Client: The target is an archaeal DUF1922 domain-containing protein: MTEKERFWIIKCPRCHTHQIADSRNKSKTCSQCSRRFEILDLPILASAKDAREARAIVAELKMPRTTLSEPKVI

The starting antibody Fv, numbered sequentially along each chain: VH: QVQLVQSGAEVRKPGASTKVSCKASGYTFTDFLMHWVRQAPGQGLEWMGIIFPEDGDTTYAQKLQGRVTMTRDTSTSTVYMELSSLRSEDTAVYYCARPYGGDGGGGFTFGYWGQGTLVTVSS VL: QSVLTQPSSVSGTPGQRVTISCSGSSSNIDLNNVNWYQQLPGTAPKLLIYGDGKRPSGVPDRFSGSKSGTSASLAISGLQSEDEADYYCAALDDSLDAQVFGGGTKLTVL

Predicted complex (target, then binder):
Amino acid sequence: MTEKERFWIIKCPRCHTHQIADSRNKSKTCSQCSRRFEILDLPILASAKDAREARAIVAELKMPRTTLSEPKVI
Amino acid sequence: QVQLVQSGAEVRKPGASTKVSCKASGYTFTDFLMHWVRQAPGQGLEWMGIIFPEDGDTTYAQKLQGRVTMTRDTSTSTVYMELSSLRSEDTAVYYCARPYGGDGGGGFTFGYWGQGTLVTVSS
Amino acid sequence: QSVLTQPSSVSGTPGQRVTISCSGSSSNIDLNNVNWYQQLPGTAPKLLIYGDGKRPSGVPDRFSGSKSGTSASLAISGLQSEDEADYYCAALDDSLDAQVFGGGTKLTVL
């Protein structure tokens, strides 16, 4: 089943910041760099049915990816 | 210290144009975008648009599209807002504003404001 | 008629805690950061709260902001006479593709 969810997680094509777009809109102003861009044809990285879920997804994507440091081999 | 110093008050007749300047100092001019916001007497704030001094790109509020033009001069660190075909409802104080630049704020945190320029449109 | 709804006025006495509400929608407050501005009579607005609840340098911690769903709130504790001003909430609106402001709230300190 491929029902369209209302909120899409995308990247700004200019500054690459993850953000939430409303799938009903044609354009968005980037929350980071303030450039306006068209949503059409952008990769949809994830989707959510409500804004709370969408914010949680974006927060996880923005977290630094950290692996535990391995001990140095002497 | 960030400063935004605007040009002086103007009186215009309906149908004329006005051009307000905003001279920036205390930071690297091309590193930050500039907003314009206006406030009619006794009323609230209305966003007009953005200019990006680095490349001159602009975005205008839909209501003002076709009447507003924003430009910049990087050699003088100055932005300009020109509003044409003036009407009495364009009477307002016009402000330039720059983003705060704090962590997590983005470009729509109006952290620094010019002193304002009163434009009066009357016959 | 503003996109974001604020009470037209609130009042309090020195030392009290007051709150100013800001009601929006899924097109603005729900998705985007809420900022608050203070405007003293005859002056330019001043950034008071950004990023839903962060304070810029120089803003006392008795000012705080919060957000839940489509609503935001500015709280002022330890109210002082110099807090008498107009207060505006603001957010990007994704439908209008524009910054929107509340209509403003006049705070009177009695």

Consultant: All structures and outcomes here are computed predictions about the interface, not measurements.

Client: The first round is VH D55W+F108L. D55 forms salt bridges with target R14 and R35, and F108 rests against target T29 and S34.

Consultant: That is expected to hurt badly, and the complex cannot be modelled reliably. Losing the charge, the aromatic ring or both could be responsible.

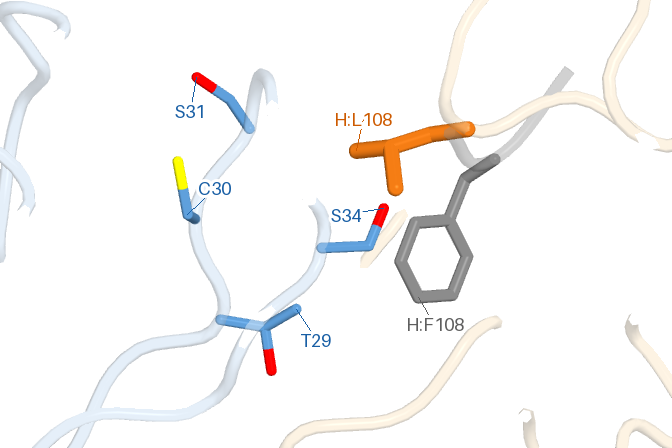
VH F108L overlaid on the parent pose near T29, C30, S31 and S34, with old side chains gray, new ones orange and target residues blue. These views use one predicted model apiece and draw its polar contacts as dashes; the text counts only contacts that most of the models share.

Client: What about VH D55Q+D57W? Both aspartates pair with target R35, and D55 also with R14.

Consultant: A large predicted loss, with no dependable pose. The arginines probably need acidic partners, though tryptophan's bulk may also interfere.

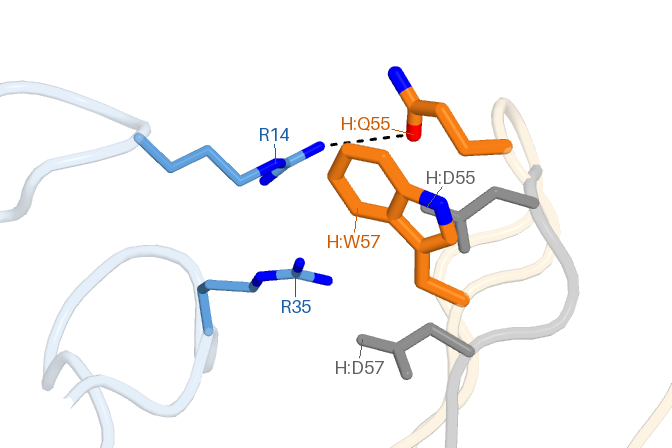
VH D55Q+D57W with target R14 and R35.

Client: VH G107E? This CDR-H3 glycine only grazes target S31, Q32 and S34.

Consultant: It comes out far behind in the prediction. E107 touches target C33 and makes a backbone hydrogen bond with Q32, which doesn't explain the loss. The loop may need glycine's flexibility.

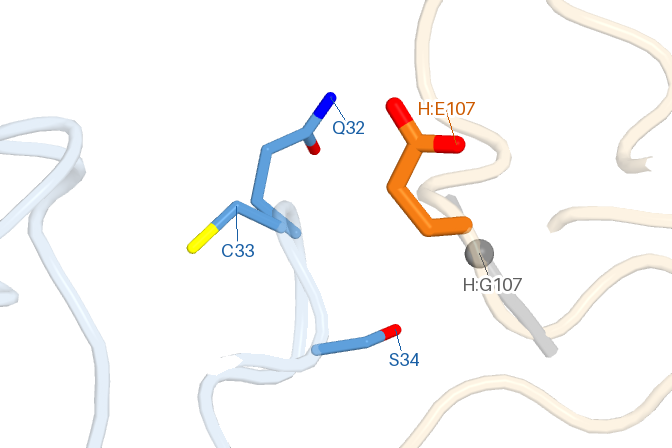
VH G107E with target Q32, C33 and S34.

Client: VH I50F, where isoleucine just brushes target S34?

Consultant: It is predicted to destabilize the complex severely, leaving the pose uncertain. There may be no room for a ring.

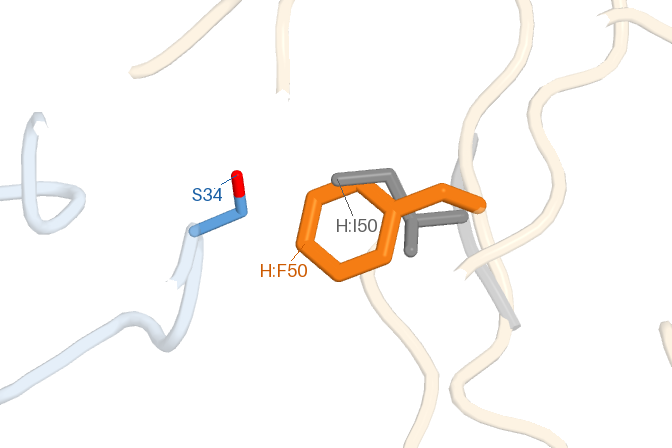
VH I50F overlaid on the parent pose near target S34.

Client: VL D30S? This CDR-L1 aspartate touches target A51 and holds R55 by a salt bridge and a backbone hydrogen bond.

Consultant: That is predicted to diminish binding. Only the backbone bond survives, suggesting that the acidic side chain matters beside this helix.

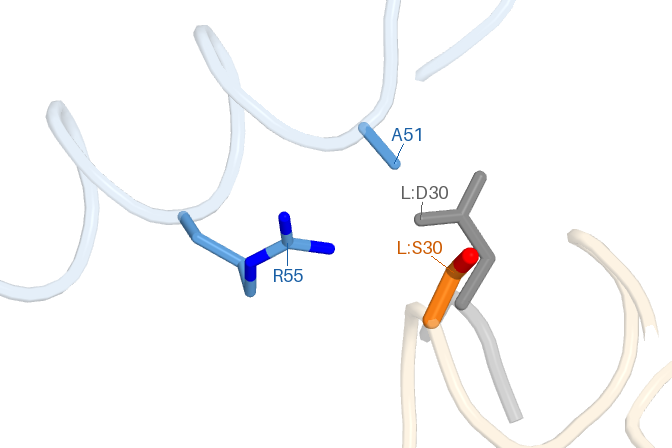
VL D30S with target A51 and R55.

Client: VH T59E? The threonine lies against target R36.

Consultant: The prediction is essentially unchanged, so the parent sequence stays. E59 gains a salt bridge to R36 while VL D97 loses its own, probably an even trade.

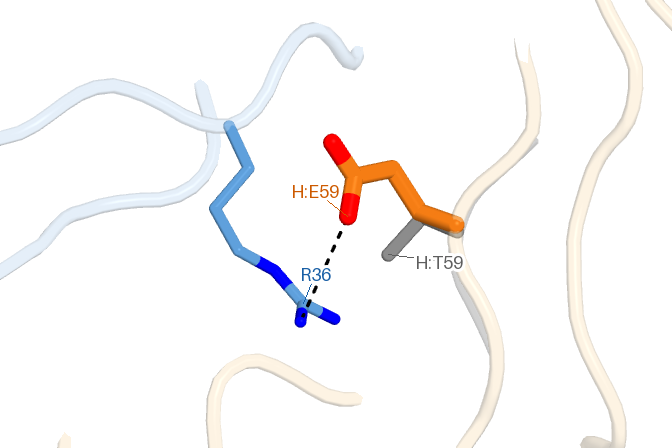
VH T59E with target R36.

Client: VH F52Y+D57A? F52 sits against target S34 and R35, and D57 pairs with R35.

Consultant: Expect it to hurt considerably. Y52 adds a hydrogen bond to the S34 backbone, but A57 hardly reaches R35, and VH D55 releases target R14. Lost charge pairing may outweigh the new bond.

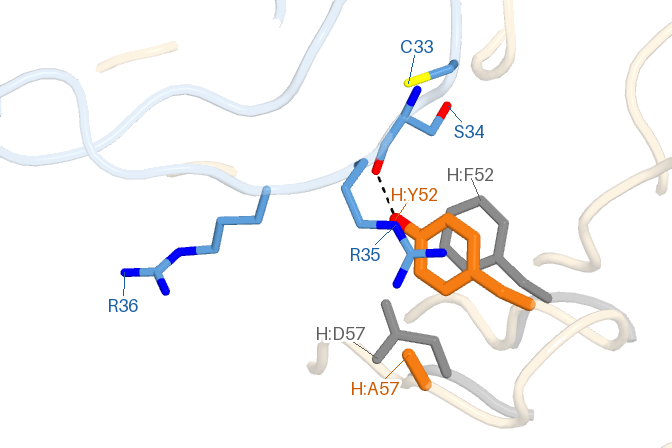
VH F52Y+D57A with target C33, S34, R35 and R36.

Client: VH I50Y+VL N32W? The original residues lightly touch target S34 and K28, respectively.

Consultant: Another large predicted loss, without a trustworthy pose. Crowding would fit both aromatic edits at VH 50, but the tryptophan's share is unknown.

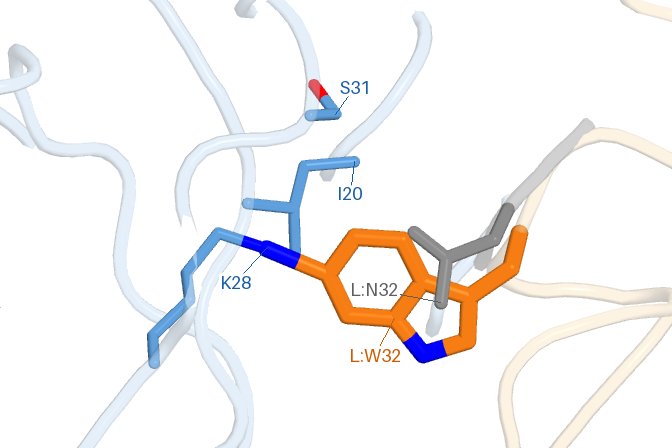
VL N32W with target I20, K28 and S31.

Client: VL S26D? The serine hydrogen-bonds to target R6.

Consultant: This is expected to help, and it enters the parent sequence. The hydrogen bond becomes a salt bridge, likely a better match for arginine's positive charge. VH E54 also picks up a salt bridge to target R35.

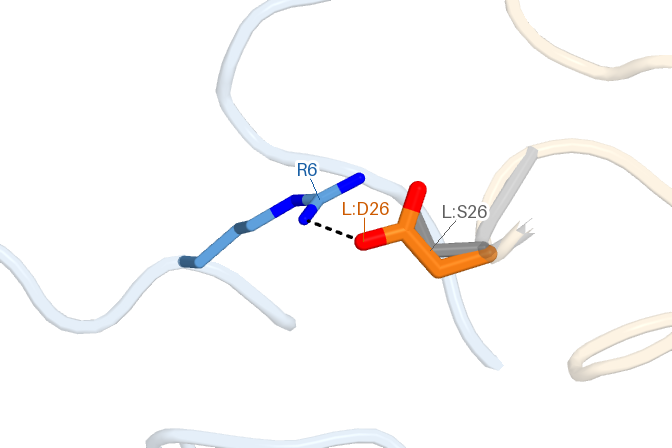
VL S26D with target R6.

Client: VH F52Y+D57S? Again, F52 contacts target S34 and R35, and D57 pairs with R35.

Consultant: It falls far behind the parent sequence in the prediction. Y52 hydrogen-bonds to the backbone of both target residues and S57 to R35, but the salt bridges from VH 57 and E54 vanish. Neutral bonds seem poor substitutes, although tyrosine, present both times, could itself be costly.

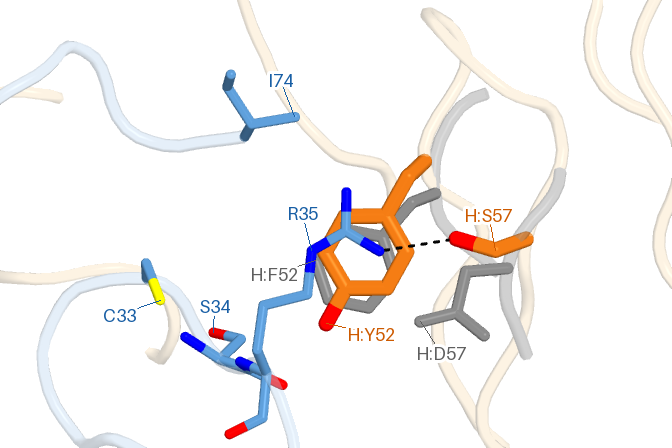
VH F52Y+D57S with target C33, S34, R35 and I74.

Client: VL D30E+D94N? D30 has its salt bridge and backbone bond to target R55. D94, in CDR-L3, pairs with target K28 and bonds through its backbone to N25.

Consultant: Together they are predicted to boost binding, and both carry forward. The longer E30 keeps its bonds while nestling against A51 and R55. N94 swaps the salt bridge for a hydrogen bond to the target I20 backbone, which its amide can donate. VL D26 also meets target F7, and VL S27 bonds to R6. Neither edit can be credited alone.

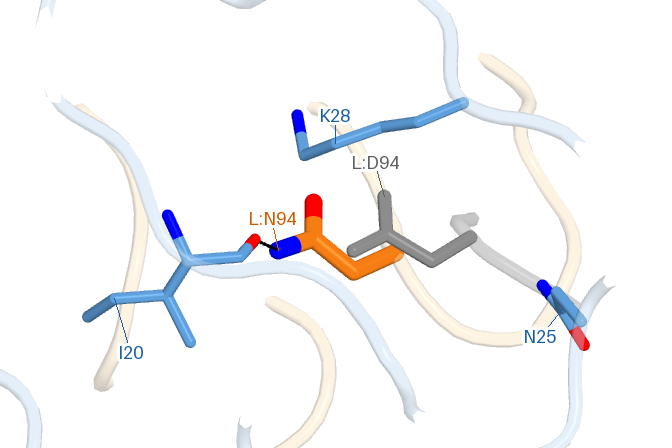
VL D94N with target I20, N25 and K28.

Client: VL N94S? The asparagine bonds to target N25 and the I20 backbone.

Consultant: That is predicted to destabilize the complex markedly. S94 keeps only the N25 bond, probably being too short to reach I20. The recent CDR-L1 contacts with F7 and R6 also go, and new bonds from VL S95 to target R6 and D22 apparently don't compensate.

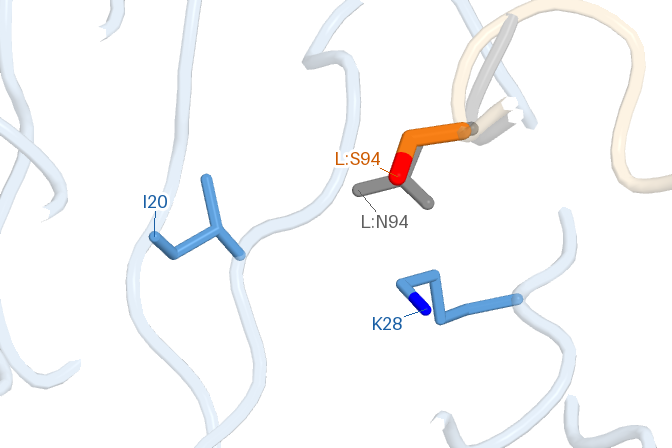
VL N94S with target I20 and K28.

Client: VL S95R+D97N? S95 bonds through its backbone to target N25. D97 touches target K28, hydrogen-bonds to T29, and holds R36 by a salt bridge and a backbone bond.

Consultant: The pair comes out ahead in the prediction and joins the parent sequence. R95 adds a hydrogen bond to N25 and lies against target R24, despite their like charges. N97 gives up the salt bridge but bonds to target S27 and the backbone of S27 and T29. The richer hydrogen bonding may explain the gain, whichever edit drives it.

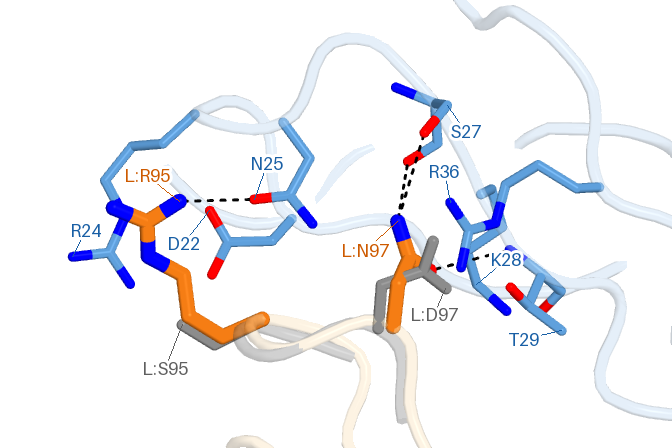
VL S95R+D97N with target D22, R24, N25, S27, K28, T29 and R36.

Client: VH D55Y+VL N97L? D55 pairs with target R35, while N97 bonds to target S27, T29 and R36 and touches K28.

Consultant: A steep predicted loss, with no reliable pose. Tyrosine lacks the charge and leucine's side chain cannot hydrogen-bond, so either could be responsible.

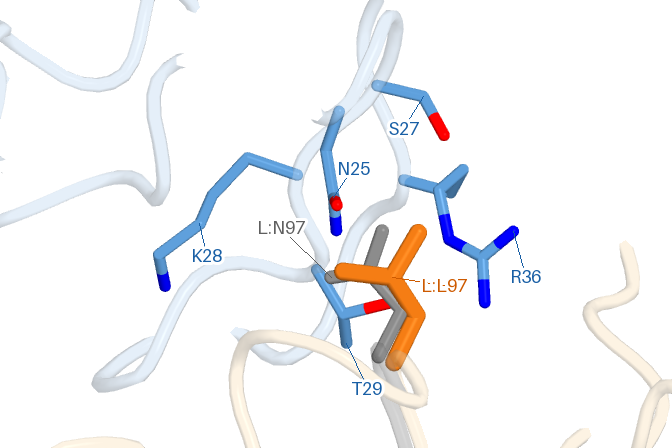
VL N97L overlaid on the parent pose near target N25, S27, K28, T29 and R36.

Client: VL L92G+N97I? L92 leans on target S31, and N97 has those same polar contacts.

Consultant: This is expected to hurt greatly, and the pose is again unresolved. Both greasy replacements at VL 97 fit a need for polarity, but neither came alone, and glycine also removes L92's side chain.

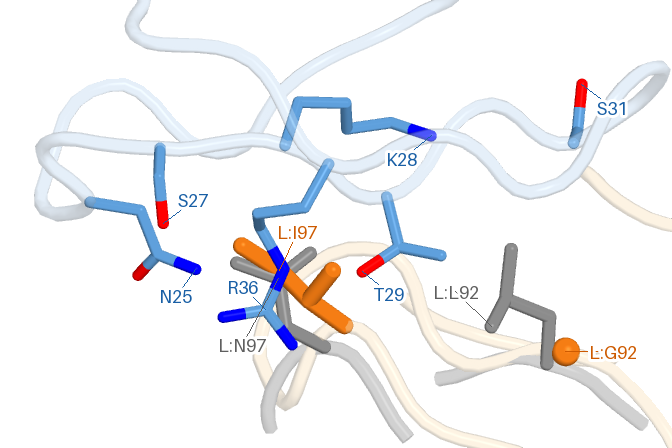
VL L92G+N97I overlaid on the parent pose near target N25, S27, K28, T29, S31 and R36.

Client: Which design is best overall?

Consultant: The one carrying VL S26D+D30E+D94N+S95R+D97N, with VH unchanged. It comes out far ahead of the start in the prediction, with a confidently modelled interface: VH: QVQLVQSGAEVRKPGASTKVSCKASGYTFTDFLMHWVRQAPGQGLEWMGIIFPEDGDTTYAQKLQGRVTMTRDTSTSTVYMELSSLRSEDTAVYYCARPYGGDGGGGFTFGYWGQGTLVTVSS VL: QSVLTQPSSVSGTPGQRVTISCSGSDSNIELNNVNWYQQLPGTAPKLLIYGDGKRPSGVPDRFSGSKSGTSASLAISGLQSEDEADYYCAALDNRLNAQVFGGGTKLTVL

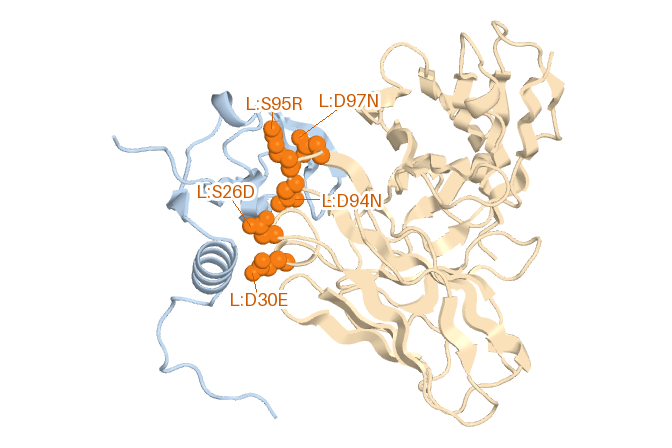
The final complex, target pale blue and binder pale orange, with changed side chains as orange spheres.

Client: What does this target want from a binder?

Consultant: The predictions favor acids facing its arginines: VH E54, D55 and D57 around R35, VL D26 at R6, and VL E30 at R55. Along target I20 and N25 to T29, they favor hydrogen-bonding side chains, with asparagine at VL 94 and 97 and arginine at VL 95. Nonpolar contact comes from VH F52 and F108 around target S34, VL L31 against target F7, I20 and A51, and VL L92 against target S31.

The predictions argue against aromatics at VH 50, glutamate at VH 107 and serine at VL 30 or 94. On evidence from combined edits, also avoid neutralizing VH 55 or 57 and making VL 97 hydrophobic. A second acid for target R36 brings no predicted gain when it merely displaces the first.